Scientist: The target is bacterial PRTRC system protein C.

Target sequence: MARIFVYDGREHPDPDPSLSVEEVKATFANFFPEVATAEVRTTQRGEDTIHEFVRRVGTKGQGG

Starting minibinder sequence: SEEDVKEIIALLRDIMTRAATKREFIELMKENRFRAIRFLRRQGINISPEEEEPESEEAAERLVMRLLRLIMLHLLRWQRQQ

Structure prediction before any mutation:
């Protein structure tokens, strides 16, 4: 029924149901530039749809 | 207008990084609502005077969500002009 957007372990409400997931991602990129190229992972939690923006694995200290 | 955009981005980034929960996000947005409303009015977006003074928790949440929506729509438009 509802969409919830997650970044960096924090849940955010859906800013506008008429925006696509990619448009929401683009707005997040204004605040966190790395989100622009983030992967979107979508899951269901009950009646809610969870869209998580996940930073791409690359240069984190886990082994470049 | 570019300075206005930079200012609202810094405000929202600060709120988004300080809020641990959705409730805290709403409270921080409420505390900063006049800055958000001022930004929107400077962009020519109509915000009624009645919306500045929410009378209930539900009205406050509705205001916060409306301000967030309008700001994010404006930022998308601004990005497309750049």
């Amino acid at each position: 029924m509802a969409r919830i957007f997650v970044y960096d372990g924090r849940e955010h409400p859906d800013p506008d149901p008429s925006l696509s997931v990619e448009e929401v991602k683009a707005t997040f990129a204004n605040f966190f530039p790395e989100v622009a190229t983030a992967e979107v992972r979508t899951t269901q939690r009950g009646e809610d749809t969870i869209h998580e923006f996940v930073r791409r694995v690359g240069t984190k200290g886990q082994g470049g | 207008s570019e300075e206005d955009v930079k200012e609202i981005i810094a405000l929202l980034r600060d709120i988004m990084t300080r809020a641990a929960t959705k409730r805290e996000f709403i409270e921080l947005m409420k505390e900063n609502r006049f800055r958000a409303i001022r930004f929107l009015r400077r962009q020519g977006i109509n915000i009624s005077p009645e919306e500045e003074e929410p009378e209930s928790e539900e009205a406050a949440e509705r205001l916060v969500m409306r301000l967030l929506r309008l700001i994010m729509l404006h930022l998308l438009r601004w990005q497309r002009q750049q």

Colleague: All the structures and binding outcomes here are computational predictions, not measurements.

Scientist: The first candidate gives the binder aspartate in place of Ala19 and tyrosine in place of Leu76. Ala19's backbone hydrogen-bonds to target Arg10, and Leu76 rests against target Leu19 and Thr27. Would these edits tighten or loosen the grip?

Colleague: Loosen it, the prediction says. The binder can't be placed reliably on the target, so there are no new contacts to explain why.

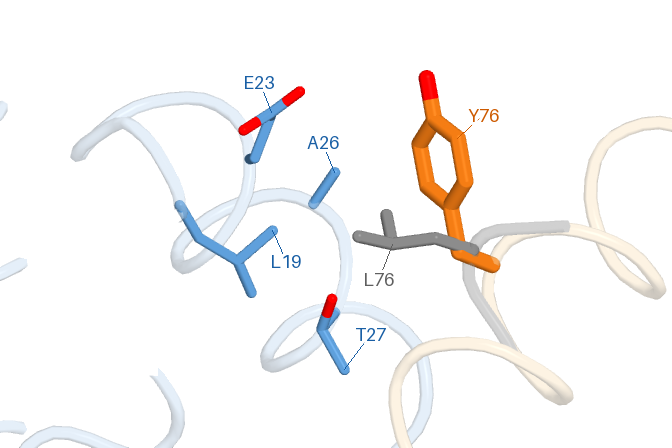
Tyrosine (orange) in place of binder Leu76 (gray), with target Leu19, Glu23, Ala26 and Thr27 (blue). These views use one predicted model apiece and draw its polar contacts as dashes; the text follows the consensus of the predictions, so the two can differ.

Scientist: Take proline in place of Lys22, in helix 2, and lysine in place of Leu73, in helix 3. The originals touch target Pro13 and Leu19, respectively. Is this worse at binding than our baseline, the starting design?

Colleague: No, it's predicted to be far better, and becomes the baseline. Pro22 nestles against target Glu11, His12 and Pro13, while Lys73 forms a salt bridge with target Asp16 and a hydrogen bond with Ser18. A rigid ring fitting that strand could help, as could the polar contacts.

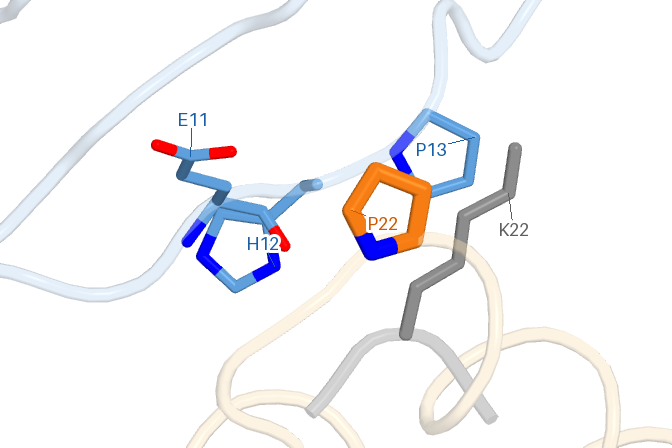
Proline in place of binder Lys22, with target Glu11, His12 and Pro13.

Scientist: Next come phenylalanine in place of Ala20, arginine in place of Leu70 and isoleucine in place of Lys73. Ala20 bonds backbone to backbone with target Glu11, Leu70 has no lasting contact, and Lys73 has those polar partners. Does binding rise?

Colleague: No, predicted binding stays about flat, so the baseline stands. Phe20 keeps the backbone bond and meets target Arg10, Arg70 stays unengaged, and Ile73 only grazes target Asp16. Gains and losses may cancel.

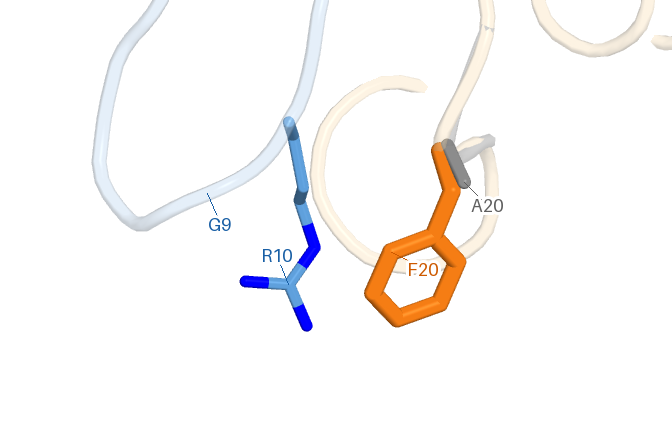
Phenylalanine in place of binder Ala20, with target Gly9 and Arg10.

Scientist: Loop residue Thr21 brushes target Glu11, and Gln79 hydrogen-bonds to target Asn30 and the Ala26 backbone. What are lysine in place of Thr21 and threonine in place of Gln79 likely to do to binding?

Colleague: Likely nothing, as modelled, and neither is kept. Lys21 makes a salt bridge with Glu11, perhaps offset by the shorter Thr79, which still bonds to Asn30 but loses Ala26.

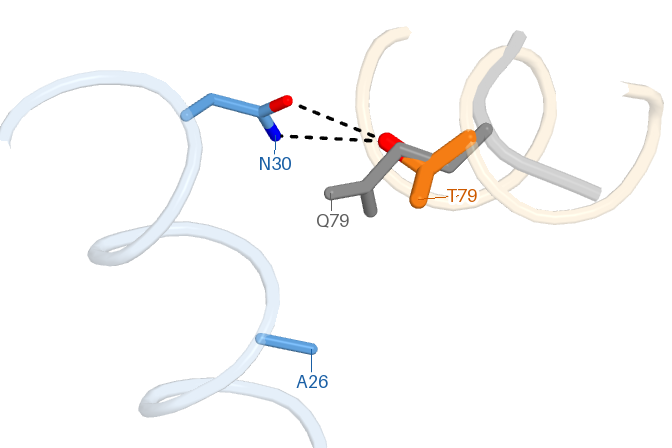
Threonine in place of binder Gln79, with target Ala26 and Asn30.

Scientist: Arg13, in helix 1, lies against target Phe31 and Phe32 and hydrogen-bonds to Phe31's backbone. Leu76 touches target Thr27. Would tryptophan in place of Arg13 and tyrosine in place of Leu76 tighten or loosen the hold?

Colleague: They're predicted to loosen it. Trp13 meets both rings without the hydrogen bond, Tyr76 finds no stable partner, and binder Gln79 loses its bond to target Asn30. The extra aromatic bulk seems to offer nothing in return.

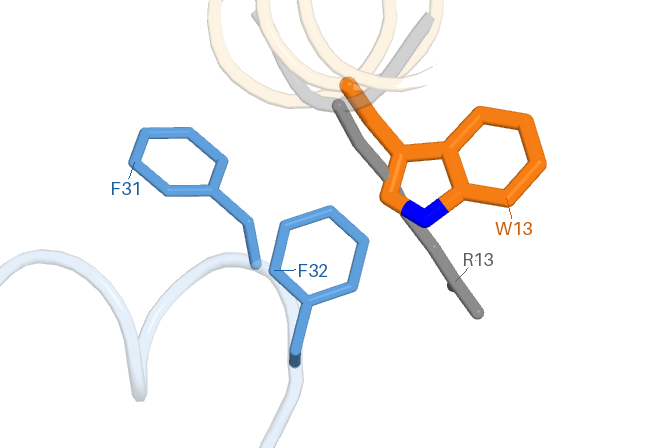
Tryptophan in place of binder Arg13, with target Phe31 and Phe32.

Scientist: Consider tyrosine in place of Met16, aspartate in place of Arg18 and tyrosine in place of Leu75. Met16 sits among target His12, Phe28, Phe31 and Phe32, Arg18 skims target Arg10, and Leu75 touches Phe31. Is this candidate worse than the baseline?

Colleague: Yes, its computed binding is far worse. Tyr16 keeps the same neighbors, Asp18 is disengaged, and Tyr75 shifts from Phe31 to target Asn30. Stiff rings may fit this aromatic cluster less well than aliphatic chains do.

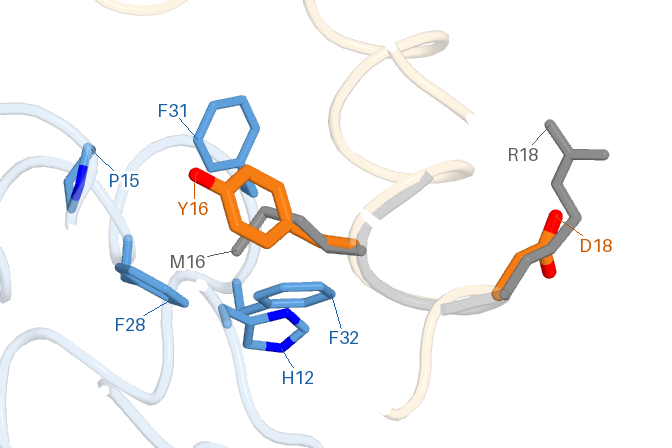
Tyrosine in place of binder Met16 and aspartate in place of Arg18, with target His12, Phe28, Phe31 and Phe32.

Scientist: Thr17's backbone bonds to target Arg10, Pro22 lies along target Glu11 to Pro13, and Lys73 engages target Asp16 and Ser18. Does binding rise with phenylalanine in place of Thr17, leucine in place of Pro22 and asparagine in place of Lys73?

Colleague: No, it's predicted to fall. Phe17 retains the backbone bond, Leu22 adds target Ile4 to the strand contacts, and Asn73 only hydrogen-bonds to Asp16. Losing proline's rigidity or lysine's charge might outweigh the added contact.

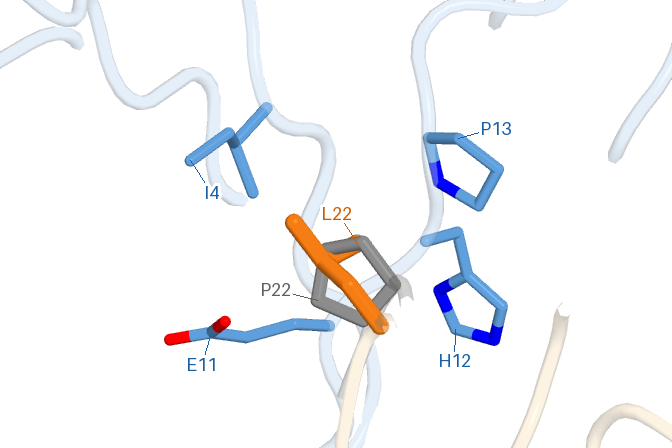
Leucine in place of binder Pro22, with target Ile4, Glu11, His12 and Pro13.

Scientist: Arg13 covers target Phe31 and Phe32, and Arg69, in helix 3, leans on target Asp16. What's the likely effect of leucine in place of Arg13 and tyrosine in place of Arg69?

Colleague: Greatly diminished binding, by the prediction. No trustworthy arrangement of the complex emerges, so the contacts can't tell us why.

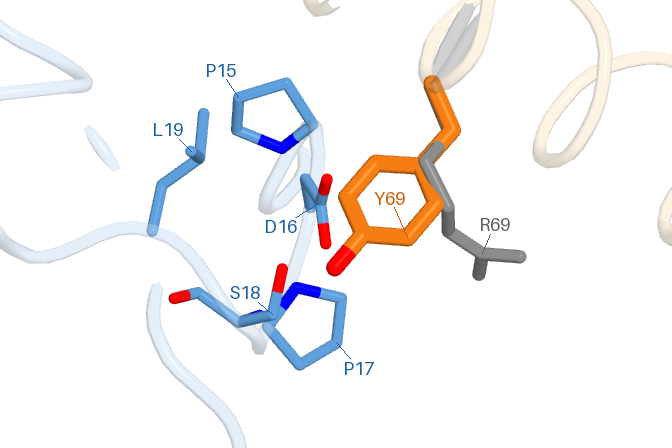
Tyrosine in place of binder Arg69, overlaid on the baseline's pose, with target Pro15 through Leu19.

Scientist: Met65 touches target Pro13, and Arg69 still meets target Asp16. Would tryptophan in place of Met65 and asparagine in place of Arg69 make the grip tighter or looser?

Colleague: Looser, as computed. Both keep those partners, though binder Gln79 loses its hydrogen bond to target Asn30. Removing a positive charge beside the acidic Asp16 could contribute.

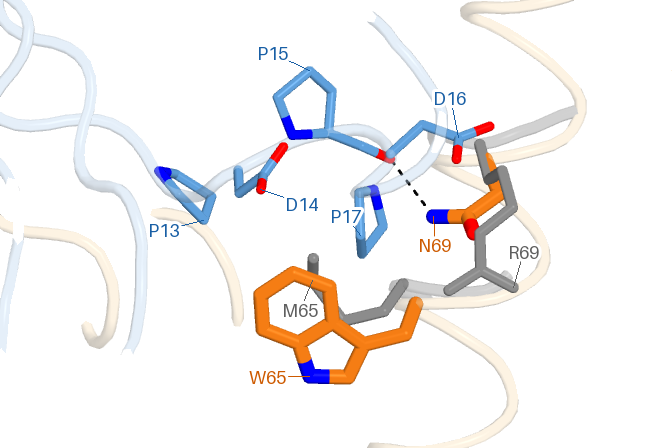
Asparagine in place of binder Arg69 and tryptophan in place of Met65, with target Pro13 through Pro17.

Scientist: Now take lysine in place of Arg13 and glycine in place of Ala20. The originals hydrogen-bond to the backbones of target Phe31 and Glu11, respectively. Does this candidate bind worse than the baseline?

Colleague: No, it's predicted to bind better, and both edits carry forward. Lys13 lies against target Phe31 and Phe32 without the hydrogen bond, and Gly20 keeps the Glu11 bond. No new contact explains the gain, though glycine might let the loop pair with the strand more comfortably.

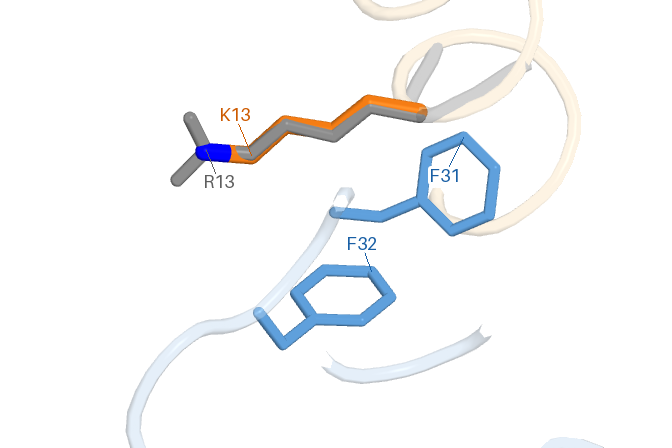
Lysine in place of binder Arg13, with target Phe31 and Phe32.

Scientist: Ile9 contacts target Asn30 and Phe31, a helical turn from Lys13 on target Phe31 and Phe32. Tell me whether binding rises with glutamine in place of Ile9 and threonine in place of Lys13.

Colleague: No, modelled binding falls sharply. Gln9 touches only Phe31, and Thr13 only Phe32. A polar amide and a short side chain probably cover these hydrophobic rings poorly.

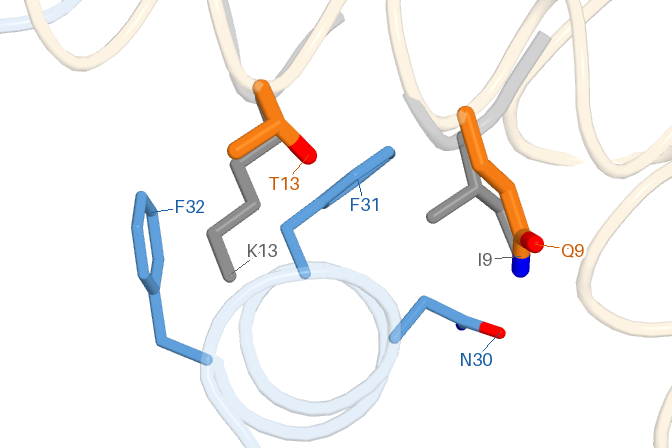
Glutamine in place of binder Ile9 and threonine in place of Lys13, with target Asn30, Phe31 and Phe32.

Scientist: Thr21 just reaches target Glu11, while Arg80 forms a salt bridge with target Glu23. What are phenylalanine in place of Thr21 and glutamate in place of Arg80 likely to do?

Colleague: Likely nothing to predicted binding, so the baseline stays. Phe21 settles against Glu11, and Glu80 loses the bridge. Either the effects balance or that bridge matters little.

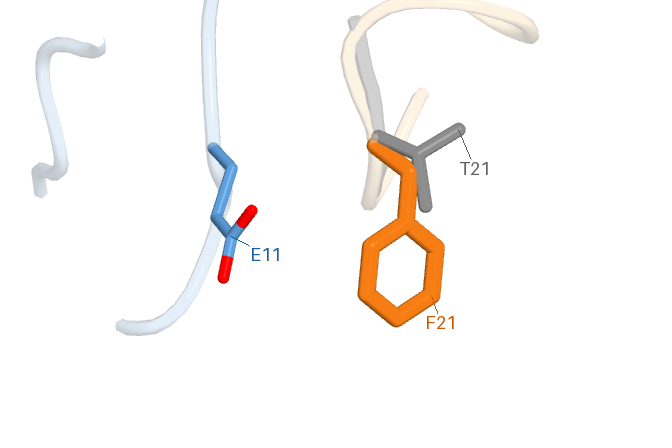
Phenylalanine in place of binder Thr21, with target Glu11.

Scientist: Phe25, in helix 2, meets target Pro13, and Leu76 meets target Leu19 and Thr27. Would valine in place of Phe25 and tyrosine in place of Leu76 tighten or loosen things?

Colleague: The expected grip is much looser. Val25 still reaches Pro13, but Tyr76 merely brushes target Glu23, whose bridge to binder Arg80 disappears. Tyrosine may be too large here, and valine might also support the binder's fold less well.

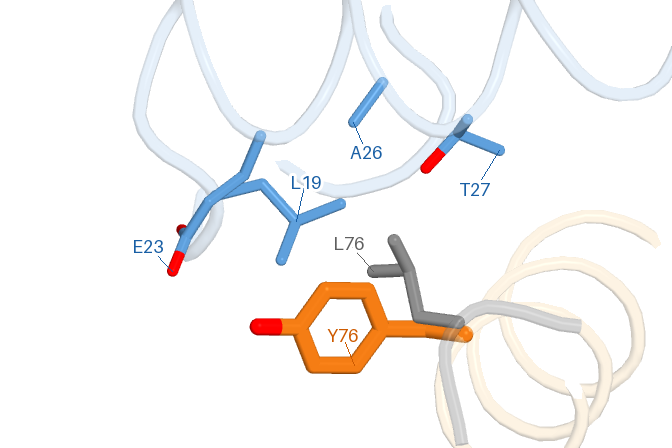
Tyrosine in place of binder Leu76, with target Leu19, Glu23, Ala26 and Thr27.

Scientist: Met16 occupies the target's aromatic cluster, and Thr17 touches target Phe32 while its backbone bonds to target Arg10. Is a candidate with leucine in place of Met16 and isoleucine in place of Thr17 worse at binding?

Colleague: Yes, worse in the prediction. Their partners are unchanged, so the contacts don't explain it. Possibly methionine's unbranched chain fits between the rings more closely.

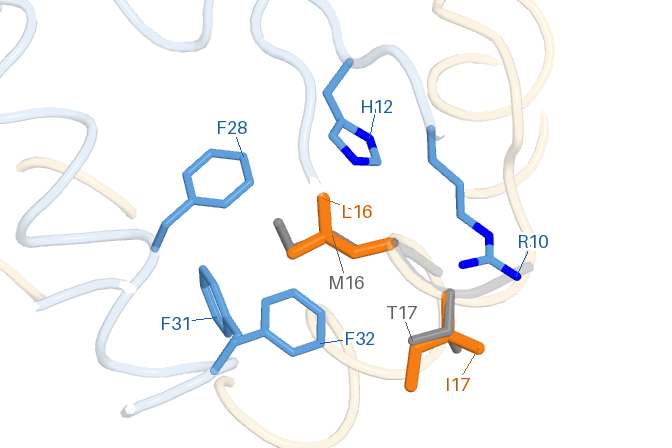
Leucine in place of binder Met16 and isoleucine in place of Thr17, with target Arg10, His12, Phe28, Phe31 and Phe32.

Scientist: Leu68 touches target Pro15, while neither Glu2 nor, in this baseline, Lys73 has a lasting target contact. Does binding rise with aspartate in place of Glu2, tryptophan in place of Leu68 and leucine in place of Lys73?

Colleague: Yes, computed binding rises, making this the baseline. Asp2 stays unengaged, Trp68 rests on Pro15, and the restored Leu73 meets target Leu19. Binder Met72 also gains target Phe28, though binder Pro22 loses target His12. Aromatic rings often stack well on proline, so better hydrophobic contact is plausible, but no single edit can be credited.

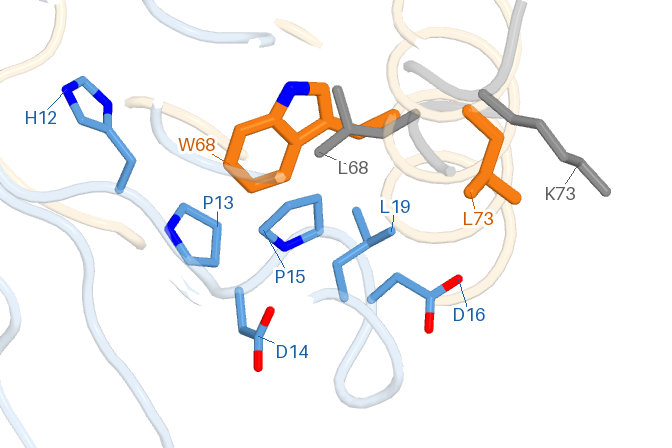
Tryptophan in place of binder Leu68 and leucine in place of Lys73, with target His12 through Asp16 and Leu19.

Scientist: Thr17 still engages target Arg10 and Phe32, and Trp68 has target Pro15. What are leucine in place of Thr17 and phenylalanine in place of Trp68 likely to do to binding?

Colleague: Little change is predicted, and neither is adopted. Leu17 preserves those contacts, and Phe68 touches target Pro13 as well as Pro15. The smaller ring seems adequate, and a backbone bond needn't depend on its side chain.

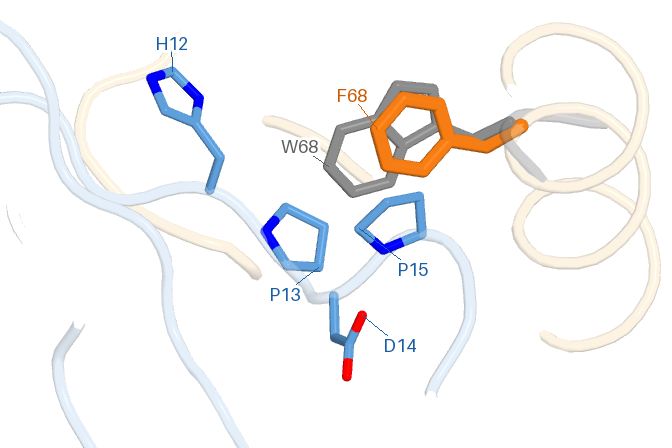
Phenylalanine in place of binder Trp68, with target His12 through Pro15.

Scientist: Arg69 now lies along target Pro15 and forms a salt bridge with Asp16, while Leu73 touches target Leu19. Would leucine in place of Arg69 and methionine in place of Leu73 tighten or loosen the grip?

Colleague: Loosen it greatly, as modelled. Met73 keeps Leu19, but Leu69 touches Asp16 with no charge to pair with it. Binder Met72 also loses target Phe31, and binder Arg80 its salt bridge. The missing charge is a plausible cause.

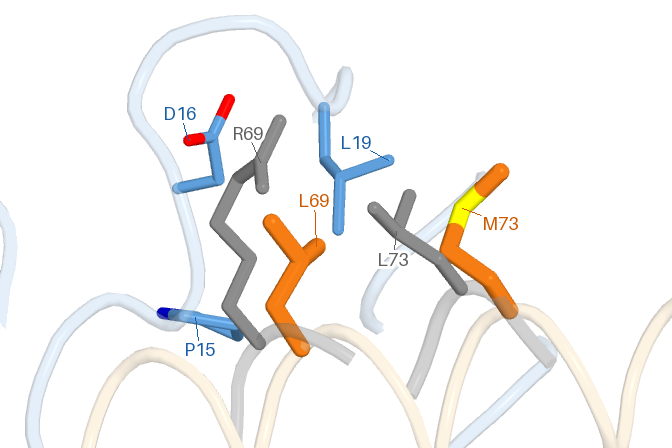
Leucine in place of binder Arg69 and methionine in place of Leu73, with target Pro15, Asp16 and Leu19.

Scientist: Take valine in place of Arg69, the partner of target Pro15 and Asp16, and histidine in place of Leu76, currently against target Glu23 and Thr27. Is that worse than the baseline?

Colleague: Yes, predicted binding is much worse. Val69 retains only Pro15, and His76 trades Thr27 for target Leu19, which binder Leu73 loses. Binder Pro22 also leaves target Pro13. Helix 3 may sit less well without its Asp16 and Thr27 contacts.

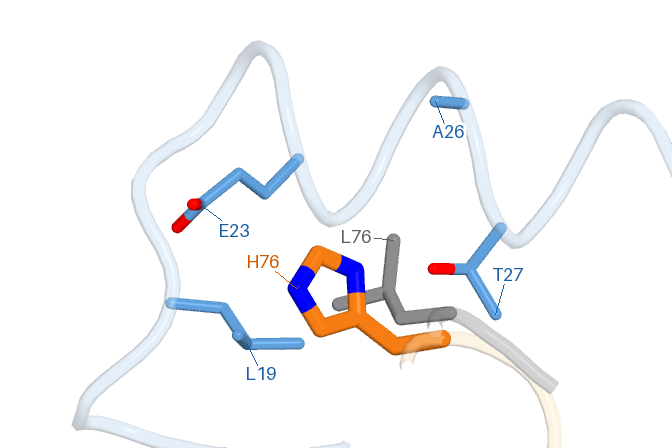
Histidine in place of binder Leu76, with target Leu19, Glu23, Ala26 and Thr27.

Scientist: Met16 sits in the aromatic cluster, Leu75 against target Phe31, and Leu76 against target Glu23 and Thr27. Does binding rise with tyrosine in place of Met16, lysine in place of Leu75 and phenylalanine in place of Leu76?

Colleague: No, it's expected to fall steeply. Tyr16 keeps its neighbors, Lys75 moves from Phe31 to target Asn30, and Phe76 holds only Thr27. Crowding by the new rings and poorer coverage of Phe31 could both contribute.

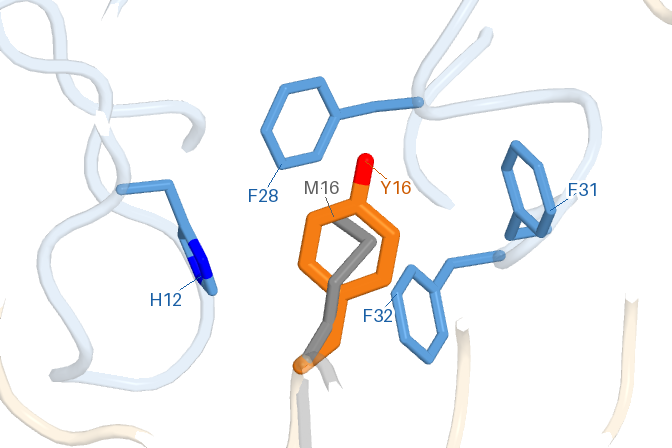
Tyrosine in place of binder Met16, with target His12, Phe28, Phe31 and Phe32.

Scientist: Which design comes out best overall?

Colleague: The one carrying Asp2, Lys13, Gly20, Pro22 and Trp68. It's predicted to bind far better than the start, with a confidently modelled interface.

Its sequence: SDEDVKEIIALLKDIMTRAGTPREFIELMKENRFRAIRFLRRQGINISPEEEEPESEEAAERLVMRLWRLIMLHLLRWQRQQ

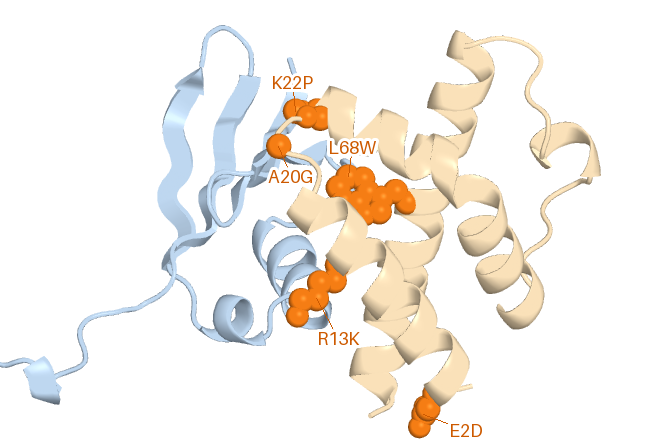
The final complex, with the target pale blue, the binder pale orange and side chains that differ from the start as orange spheres.

Scientist: So what does this target want from a binder?

Colleague: The edits come in groups, so individual preferences are inferences. The predictions favor covering target Phe28, Phe31 and Phe32 with aliphatic or flexible chains: binder Ile9, Leu12, Met16, Met72 and Leu75, plus the long stem of Lys13. Along the target's strand from Arg10 to Pro13, they favor backbone hydrogen bonds from binder positions 17 and 20, with proline at 22 and hydrophobic Phe25 and Met65 alongside.

On helix 3, they favor an aromatic ring at 68 against target Pro15, arginine at 69 beside target Asp16, and leucine at 76 against target Thr27. Binder positions 21, 73, 79 and 80 appear more forgiving. The edits to avoid are rings at 76, uncharged residues at 69, and replacements for Met16 or Leu75, since every candidate carrying one has weaker predicted binding.